Nanobody mutations against a Rhodobacterales DUF6878 domain-containing protein

Target, the DUF6878 domain-containing protein: MDLSDINTRMEQMARERKEQLKAVRTTMLGVLREAGVTQIEASYDGYGDSGNVNDVIIKPKGSKLNAEQDKRLKDFLWDVPYSLHPGFEINEGGYGEVIWDVLEDKIDVSHVARFVDTDHYDHEDV

Starting nanobody, numbered sequentially along the chain: EVQLVESGGGVVQPGGSLRLSCVASRIEDGIGNMAWYRQTPGNQRDWLATITSLGLTFYADSVKGRFTVSRDNAKNTVYLQMNSLRPEDTALYYCRDVSDGYWGQGTLVTVSS

Folding the sequences together gives this model.
């Protein structure tokens, strides 16, 4: 396989990934609207090569999904920021929030990437 | 608690291929978001690829186009197909469930003539 073939395959895989995420979003949106959900808020955090979606708030309060729907929602809420920042959980990691306006079908992501910085101290004649 | 066992490593010539497997056991709800890493002596583990629960795949620039991650949920198994191997791909390879914190023992890949 030469470089030209590799580049073509990479472009196809990226398109397929975008289409898969879009298909999941469309299906999940239908489920949320049928359940009467108007907004989803979720936080996520990754550090040390591990990460999760942690706090999922479904509005209005009392709107309910079955266990399978809940798992699929959490999986989707991870994939959204991960698609924007693949591997963000690696090393110092990152964290953020996903807000999905279900009525308008608008998803906003606020992502914070961590990095290492250093301070230098010299002590003489101690 | 979940156990992850990597296998399929070995010695291959440059340009060769290998397929690694990662089998999860003691798992109640199936495998989650799964990732592959590799490590050489004296260095940090490098992230290579992730396949999410929904089947989306992501790759580090160093392996895009050469490596392919896939999953078989019925077998609680993740695979890493490695093609066009180079001497710099020589490393100990690990898989991991991103939501857990556990590492397996790894499987060694050596690429040399």
């Amino acid at each position: 396989m030469d470089l030209s073939d590799i580049n073509t395959r990479m472009e196809q895989m990226a398109r397929e990934r975008k289409e898969q995420l879009k298909a999941v979003r469309t299906t999940m949106l239908g489920v949320l609207r049928e359940a009467g959900v108007t907004q989803i808020e979720a936080s996520y955090d990754g550090y040390g090569d591990s990460g999760n979606v942690n706090d999922v708030i479904i509005k209005p309060k009392g709107s309910k999904l079955n266990a399978e729907q809940d798992k699929r929602l959490k999986d989707f809420l991870w994939d959204v920021p991960y698609s924007l920042h693949p591997g963000f959980e690696i090393n110092e990691g990152g964290y953020g929030e996903v807000i999905w306006d279900v009525l308008e079908d608008k998803i906003d992501v606020s992502h914070v990437a961590r990095f290492v910085d250093t301070d230098h101290y010299d002590h003489e004649d101690v | 608690e979940v156990q992850l066992v990597e296998s399929g490593g070995g010695v291959v010539q440059p340009g060769g291929s290998l397929r690694l497997s990662c089998v999860a056991s003691r798992i109640e709800d199936g495998i989650g978001n799964m990732a592959w890493y590799r490590q050489t002596p004296g260095n940090q583990r490098d992230w290579l690829a992730t396949i999410t629960s929904l089947g989306l795949t992501f790759y580090a620039d160093s392996v895009k186009g050469r490596f392919t991650v896939s999953r078989d949920n019925a077998k609680n198994t993740v695979y890493l197909q490695m093609n066009s191997l180079r001497p710099e791909d020589t490393a100990l390879y690990y898989c991991r469930d991103v939501s857990d914190g556990y590492w397996g023992q790894g499987t060694l890949v050596t690429v040399s003539s």

All structures and binding outcomes here are computed predictions, and none comes from an experiment.

1. The first design changed the binder's CDR2: Leu54 to Ala, Leu56 to Trp and Phe58 to Gln. On the target, Leu54 had rested against Val24, Asp75 and Phe76; Leu56 against Arg17, Gln20, Leu21 and Asp79; and Phe58 against Arg17, Tyr82, Ser83 and Pro86. Verdict: a large predicted loss. No reliable pose emerged, perhaps because so much nonpolar packing was altered at once. The starting nanobody remained the reference, the best design so far.

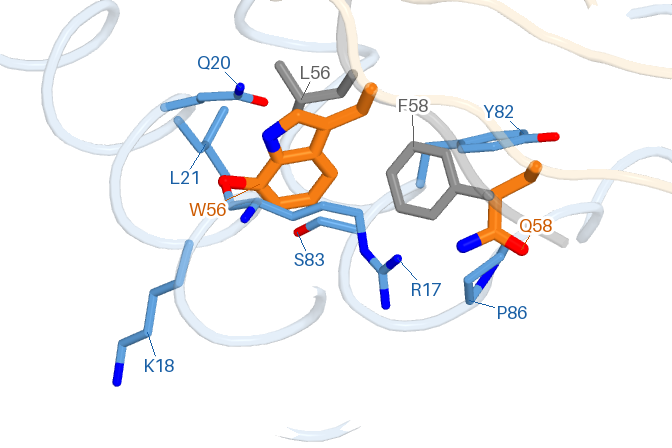
Leu56 to Trp and Phe58 to Gln near target Arg17, Leu21 and Tyr82, with old side chains gray, new ones orange and target residues blue. Each close-up shows one of several predicted models, with close polar atoms joined by dashes; some don't hold up in repeat predictions, and the text doesn't count them.

2. Leu54 to Ile was paired with Arg96 to Tyr in CDR3. Arg96 had hydrogen-bonded to target Ser50 and the backbone of Gly48 and Asp49. Relative to the reference, the pair was judged likely to be very detrimental to binding. The binder shifted pose, leaving Ile54 without a steady partner and Tyr96 grazing target Thr26. Tyrosine probably could not replace arginine's several hydrogen-bond donors, though either mutation may have contributed.

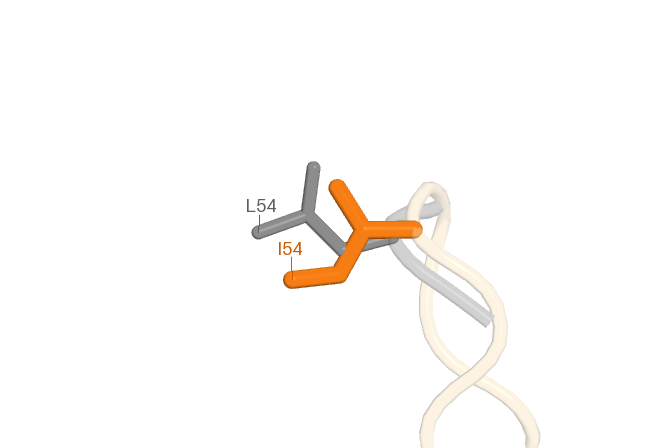
Leu54 to Ile, with the old binder laid onto the new pose and no target residue close enough to draw.

3. Asn33 to Arg in CDR1 came with Val98 to Ile in CDR3. Asn33 had only brushed target Trp78. Val98 had touched target Ser50, Trp78 and Glu89 and shared a backbone hydrogen bond with Gly51. The predicted interaction with the target benefited. Arg33 lay against Trp78 and hydrogen-bonded to target Asn52 and the Gly51 backbone, apparently reaching where asparagine could not. Ile98 gave up Trp78 but added a backbone hydrogen bond to Ser50. Both mutations entered the reference.

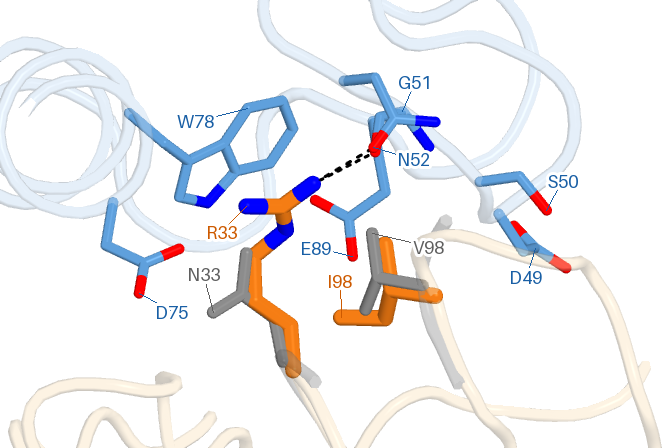
Asn33 to Arg and Val98 to Ile near target Ser50, Gly51, Asn52, Trp78 and Glu89.

4. Scored Thr50 to Val with Leu54 to Pro, both in CDR2. Binder Thr50 had hydrogen-bonded to target Tyr82, and Leu54 now touched target Arg72 and Asp79 alongside its earlier partners. Verdict: a large predicted loss, with no dependable pose. Valine lacks threonine's hydroxyl, and proline may have both shortened the side chain's reach and strained the loop.

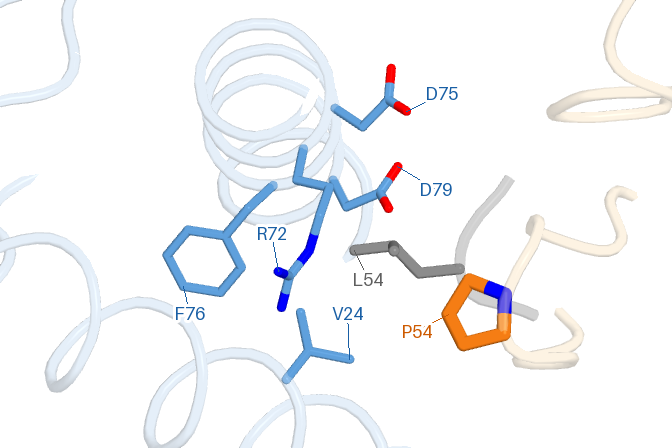
Leu54 to Pro near target Val24, Arg72, Asp75 and Phe76.

5. Ser53 to Tyr, at a CDR2 position against target Asp75, accompanied Phe58 to Asp, which replaced the ring beside target Tyr82 and Pro86. Binding was likely to be much weaker than the reference's. The complex could not be modelled with confidence. Tyrosine may have crowded the target helix, while aspartate put a charge where a nonpolar ring had been.

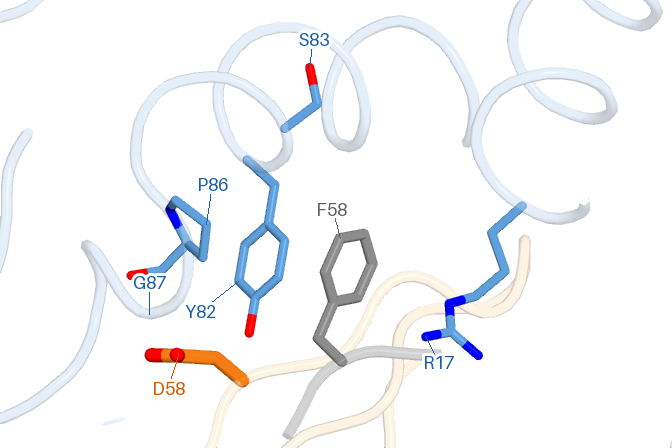
Phe58 to Asp near target Arg17, Tyr82, Ser83 and Pro86.

6. Ser53 to Tyr was tried with Ile98 to Thr. Ser53 had touched target Asp75, and Ile98 had packed against target Ser50 and Glu89. The modelled interaction suffered badly, and the pose was uncertain. Sharing Tyr53 with the previous design made its bulk a suspect, although threonine also offered less packing surface at 98.

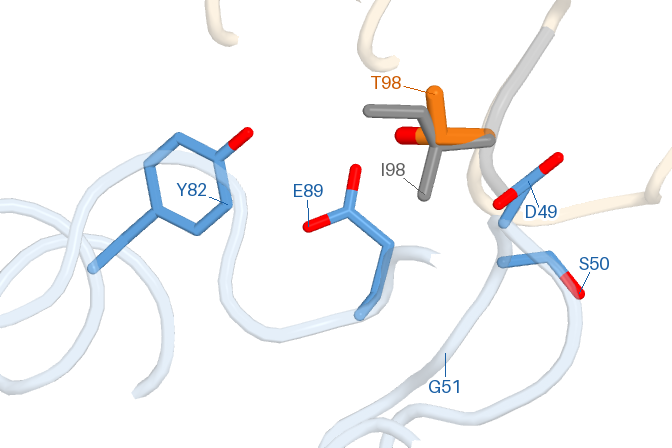
Ile98 to Thr near target Ser50, Gly51 and Glu89.

7. Scored Arg33 to Met, Thr52 to Ser and Ser99 to Arg. Arg33 had hydrogen-bonded to target Gly51 and Asn52, binder Thr52 to target Asp79, and the backbone of Ser99, in CDR3, to target Asn52. Verdict: a large predicted loss. Ser52 and Arg99 still bonded to those partners, and binder Tyr37 gained a hydrogen bond to target Glu89. Met33 packed against target Trp78 and Tyr82 but made no hydrogen bonds, a plausible source of the decline.

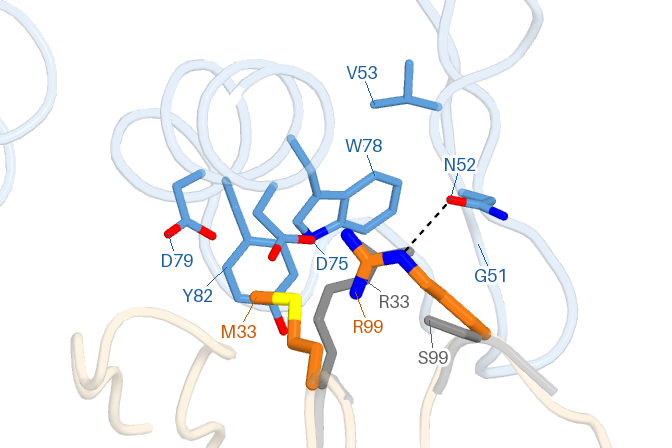
Arg33 to Met and Ser99 to Arg near target Gly51, Asn52, Trp78 and Tyr82.

8. Ser53 to Ala and Leu54 to Ile changed neighbors that both touched target Asp75. Relative to the reference, they were likely detrimental to binding. Ala53 scarcely reached Asp75, and Ile54 kept only target Val24, losing Arg72, Asp75, Phe76 and Asp79. Isoleucine branches nearer the backbone than leucine, so shape appeared to matter here as well as hydrophobicity.

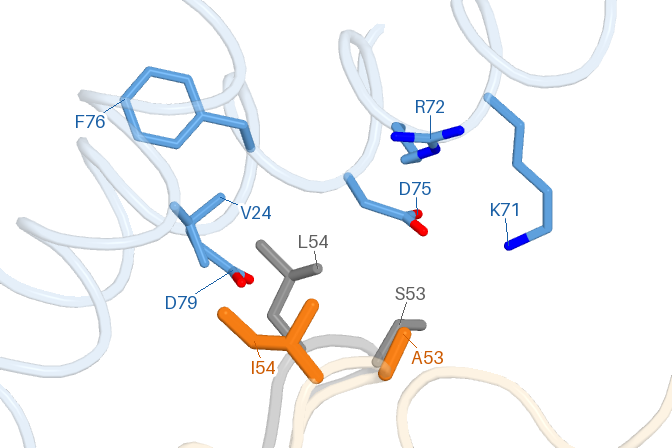
Ser53 to Ala and Leu54 to Ile near target Val24, Asp75 and Phe76.

9. The same positions, facing target Asp75 and the nonpolar Val24 and Phe76, received Ser53 to Val and Leu54 to Lys. The predicted interaction suffered severely, and no trustworthy pose was found. Despite the nearby aspartates, lysine may have been too polar for leucine's site, and branched valine may have fitted poorly at 53.

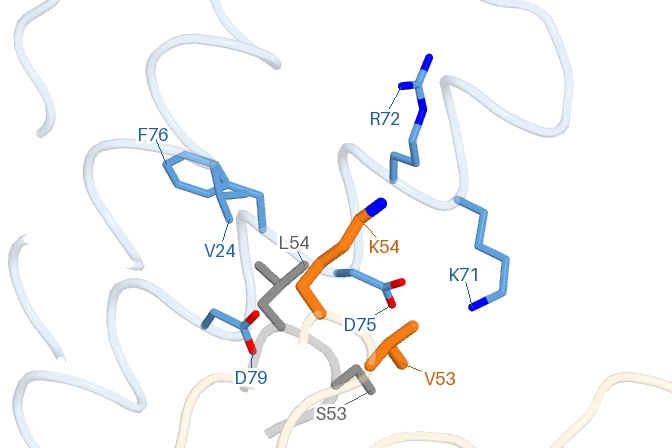
Ser53 to Val and Leu54 to Lys near target Val24, Asp75, Phe76 and Asp79.

10. Scored Leu54 to Tyr with Tyr59 to Phe. Leu54 had sat by target Val24 and Phe76, and Tyr59, also in CDR2, against target Met13. Verdict: a large predicted loss. Phe59 kept Met13. Tyr54 hydrogen-bonded to the target Arg72 backbone but lost Phe76 and Asp79. Binder Arg33 gained a salt bridge to target Asp75, while Arg96 and Ile98 lost their hydrogen bonds to target Ser50. The larger ring may have nudged the binder out of position.

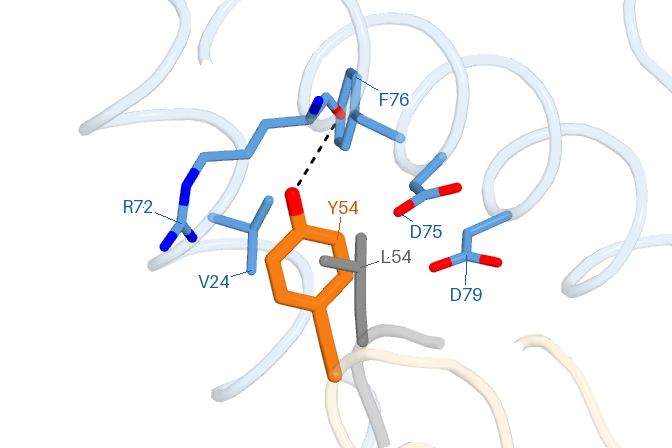
Leu54 to Tyr near target Val24, Arg72, Asp75 and Phe76.

11. Arg33 to Ser replaced the side chain touching target Gly51, Asn52 and Trp78, and Ser53 to Leu the one beside target Asp75. The pair was likely to be highly detrimental to binding compared with the reference. No convincing pose formed. Serine was presumably too short for arginine's contacts, and leucine possibly too large for position 53.

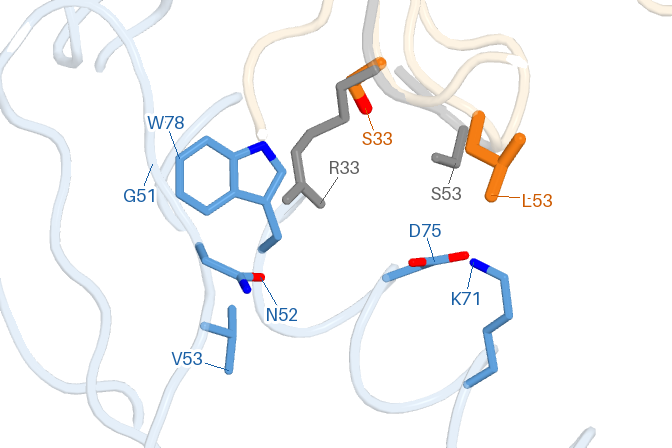
Arg33 to Ser and Ser53 to Leu near target Asn52, Asp75 and Trp78.

12. Thr57 to Pro and Phe58 to Tyr were made in CDR2. The Thr57 backbone had hydrogen-bonded to target Arg17, and Phe58 had touched Arg17, Tyr82, Ser83 and Pro86. The modelled interaction benefited. Pro57 lost that bond and only grazed Arg17, but Tyr58 kept the ring's packing and added a hydrogen bond to target Asp79. The hydroxyl probably helped, and proline may have stiffened the backbone. Both were carried into the reference.

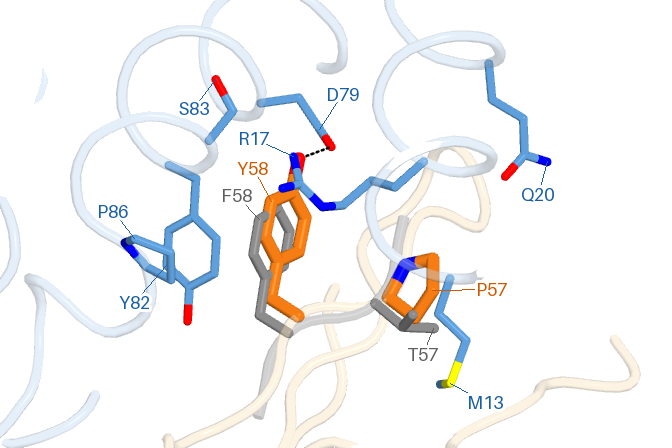
Thr57 to Pro and Phe58 to Tyr near target Arg17, Asp79, Tyr82 and Pro86.

13. Scored Pro57 to Leu and Ser99 to His. Pro57 had lightly touched target Arg17, and Ser99 now bonded to target Asn52 through backbone and side chain. Verdict: a large predicted loss. Leu57 also just brushed Arg17. His99 still bonded to Asn52, though no longer through its backbone, while binder Arg33 lost its own bond to that residue and framework contacts shifted. Histidine may have crowded this polar site.

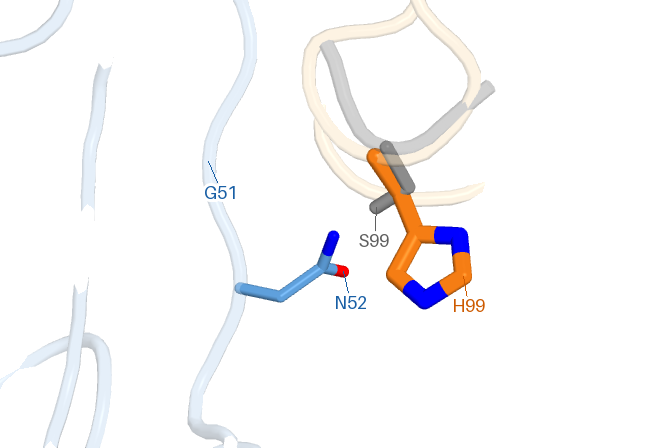
Ser99 to His near target Gly51 and Asn52.

14. Leu54 to Tyr, Tyr58 to Val and Gly101 to Ser were combined. Leu54 had touched target Val24 and Phe76, Tyr58 had bonded to target Asp79, and Gly101 in CDR3 had skimmed target Ser50. Binding was likely to fall far below the reference's. The pose was unresolved, plausibly because position 54 grew while 58 lost both ring and hydroxyl.

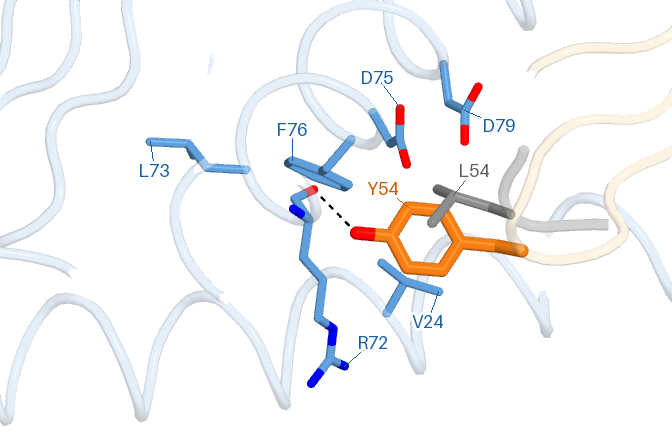
Leu54 to Tyr near target Val24, Arg72, Asp75 and Phe76.

15. Thr52 to Ser was joined by Ser99 to Asn and Asp100 to Asn. Binder Thr52 had bonded to target Asp79 and Ser99 to target Asn52, while Asp100 in CDR3 had no steady partner. The predicted interaction benefited. Ser52 kept its hydrogen bond, Asn99 kept the backbone one, Asn100 stayed free, and binder Ile98 lost its bond to target Ser50. These contacts did not explain the gain, though removing a negative charge may have suited the acidic target. This became the reference.

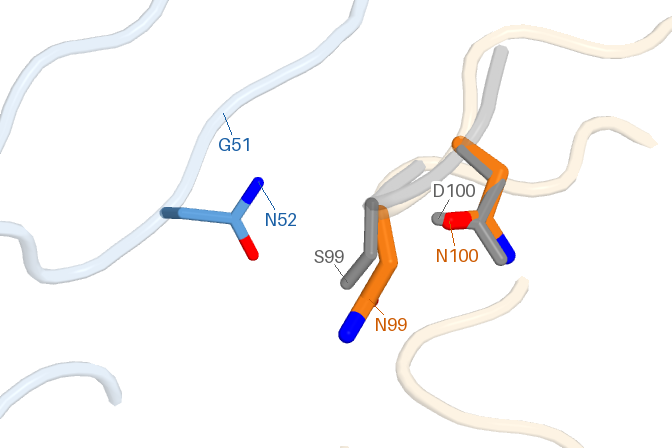
Ser99 to Asn and Asp100 to Asn near target Gly51 and Asn52.

16. Scored Ser53 to Asp, Leu56 to Phe and Tyr58 to Lys. On the target, Ser53 had touched Asp75, Leu56 had lain by Arg17 and Leu21, and Tyr58 by Tyr82 and Pro86. Verdict: a large predicted loss, without a credible pose. Repulsion between Asp53 and target Asp75, extra bulk at 56 and the missing ring at 58 were all possible causes.

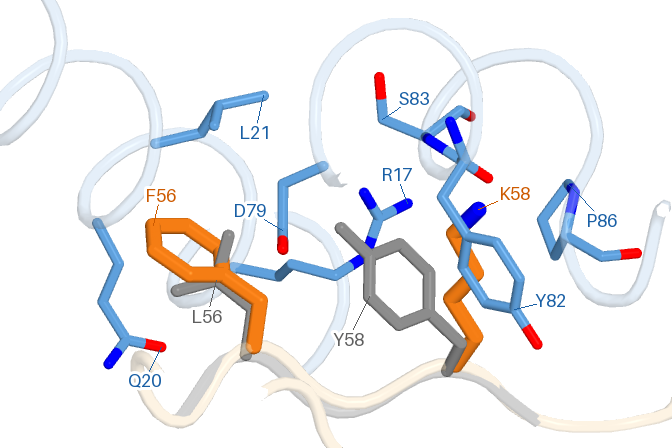
Leu56 to Phe and Tyr58 to Lys, laid onto the earlier design's pose, near target Arg17, Leu21, Asp79 and Tyr82.

17. Leu54 to Thr, Pro57 to His and Ile98 to Leu altered residues that had packed, respectively, by target Val24 and Phe76, Arg17, and Ser50 and Glu89. Relative to the reference, they were likely very detrimental to binding. Thr54 made no steady contact, His57 formed a backbone bond to Arg17, and Leu98 lost Ser50. Binder Arg33 traded its bond to target Asn52 for salt bridges to Asp75 and Asp79, and binder Ser52 released Asp79. The salt bridges apparently could not offset the lost packing and hydrogen bonds.

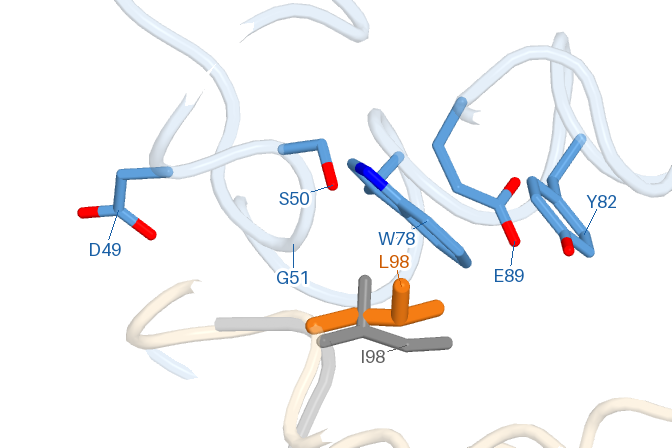
Ile98 to Leu near target Ser50, Gly51 and Glu89.

18. Leu56 to Ala and Ile98 to Thr shortened side chains that had touched target Arg17, Gln20, Leu21 and Asp79, and target Ser50 and Glu89, respectively. The modelled interaction suffered. Ala56 kept only Leu21, and Thr98 only its backbone bond to target Gly51. Binder Asn99 gained a hydrogen bond to target Asn52 as Arg33 lost one. Reduced packing was the likely cost. The milder decline here also pointed to Tyr53 as a burden in design 6.

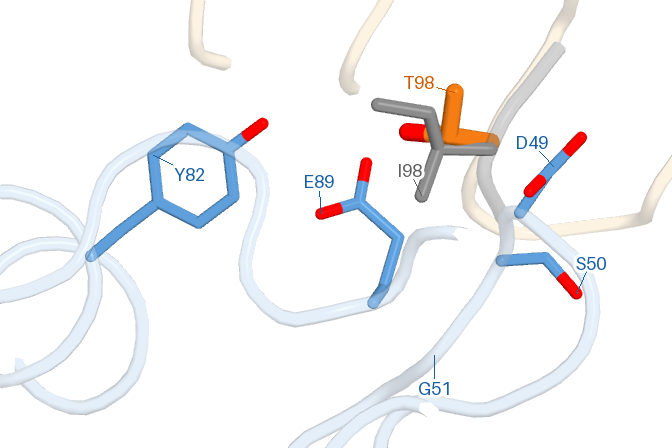
Ile98 to Thr near target Ser50, Gly51 and Glu89.

Design 15 was the best overall, with a confident modelled interface and far better predicted binding than the start. It carried Asn33 to Arg, Thr52 to Ser, Thr57 to Pro, Phe58 to Tyr, Val98 to Ile, Ser99 to Asn and Asp100 to Asn.

Final nanobody: EVQLVESGGGVVQPGGSLRLSCVASRIEDGIGRMAWYRQTPGNQRDWLATISSLGLPYYADSVKGRFTVSRDNAKNTVYLQMNSLRPEDTALYYCRDINNGYWGQGTLVTVSS

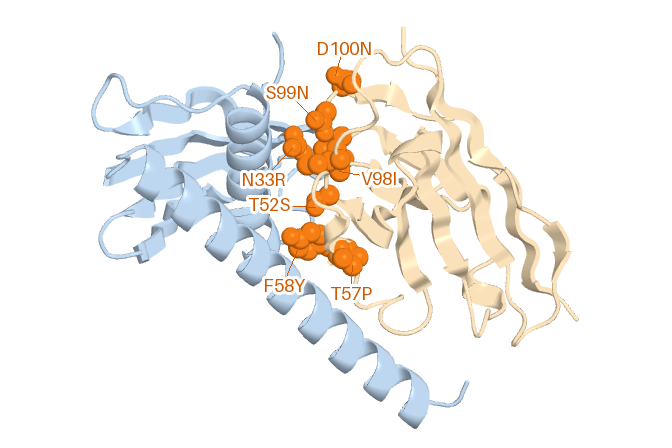
The final complex, with the target pale blue, the binder pale orange and side chains that differ from the start as orange spheres.

No mutation was tested alone, so the preferences are inferred from combinations. Against the target's helices, the predictions favored a closely fitted CDR2: leucine at 54 by target Val24 and Phe76, leucine at 56 by Leu21, and an aromatic ring at 58 by Tyr82 and Pro86, preferably tyrosine bonding to Asp79. They also favored small hydroxyl side chains at binder 50, 52 and 53, facing target Tyr82, Asp79 and Asp75, and accepted proline at 57.

Along the target's Gly48 to Asn52 stretch, the predictions favored long hydrogen-bond donors, binder Arg33 and Arg96, together with packing from Ile98, a compact polar residue at 99 and possibly no negative charge at 100. Binder framework residues Tyr37, Trp47 and Trp103 added contacts with target Asp49 and the Pro86 loop but were never varied. The predictions disfavored designs that enlarged Ser53, replaced either leucine, removed the ring at 58 or gave up either arginine, even when new polar contacts appeared elsewhere.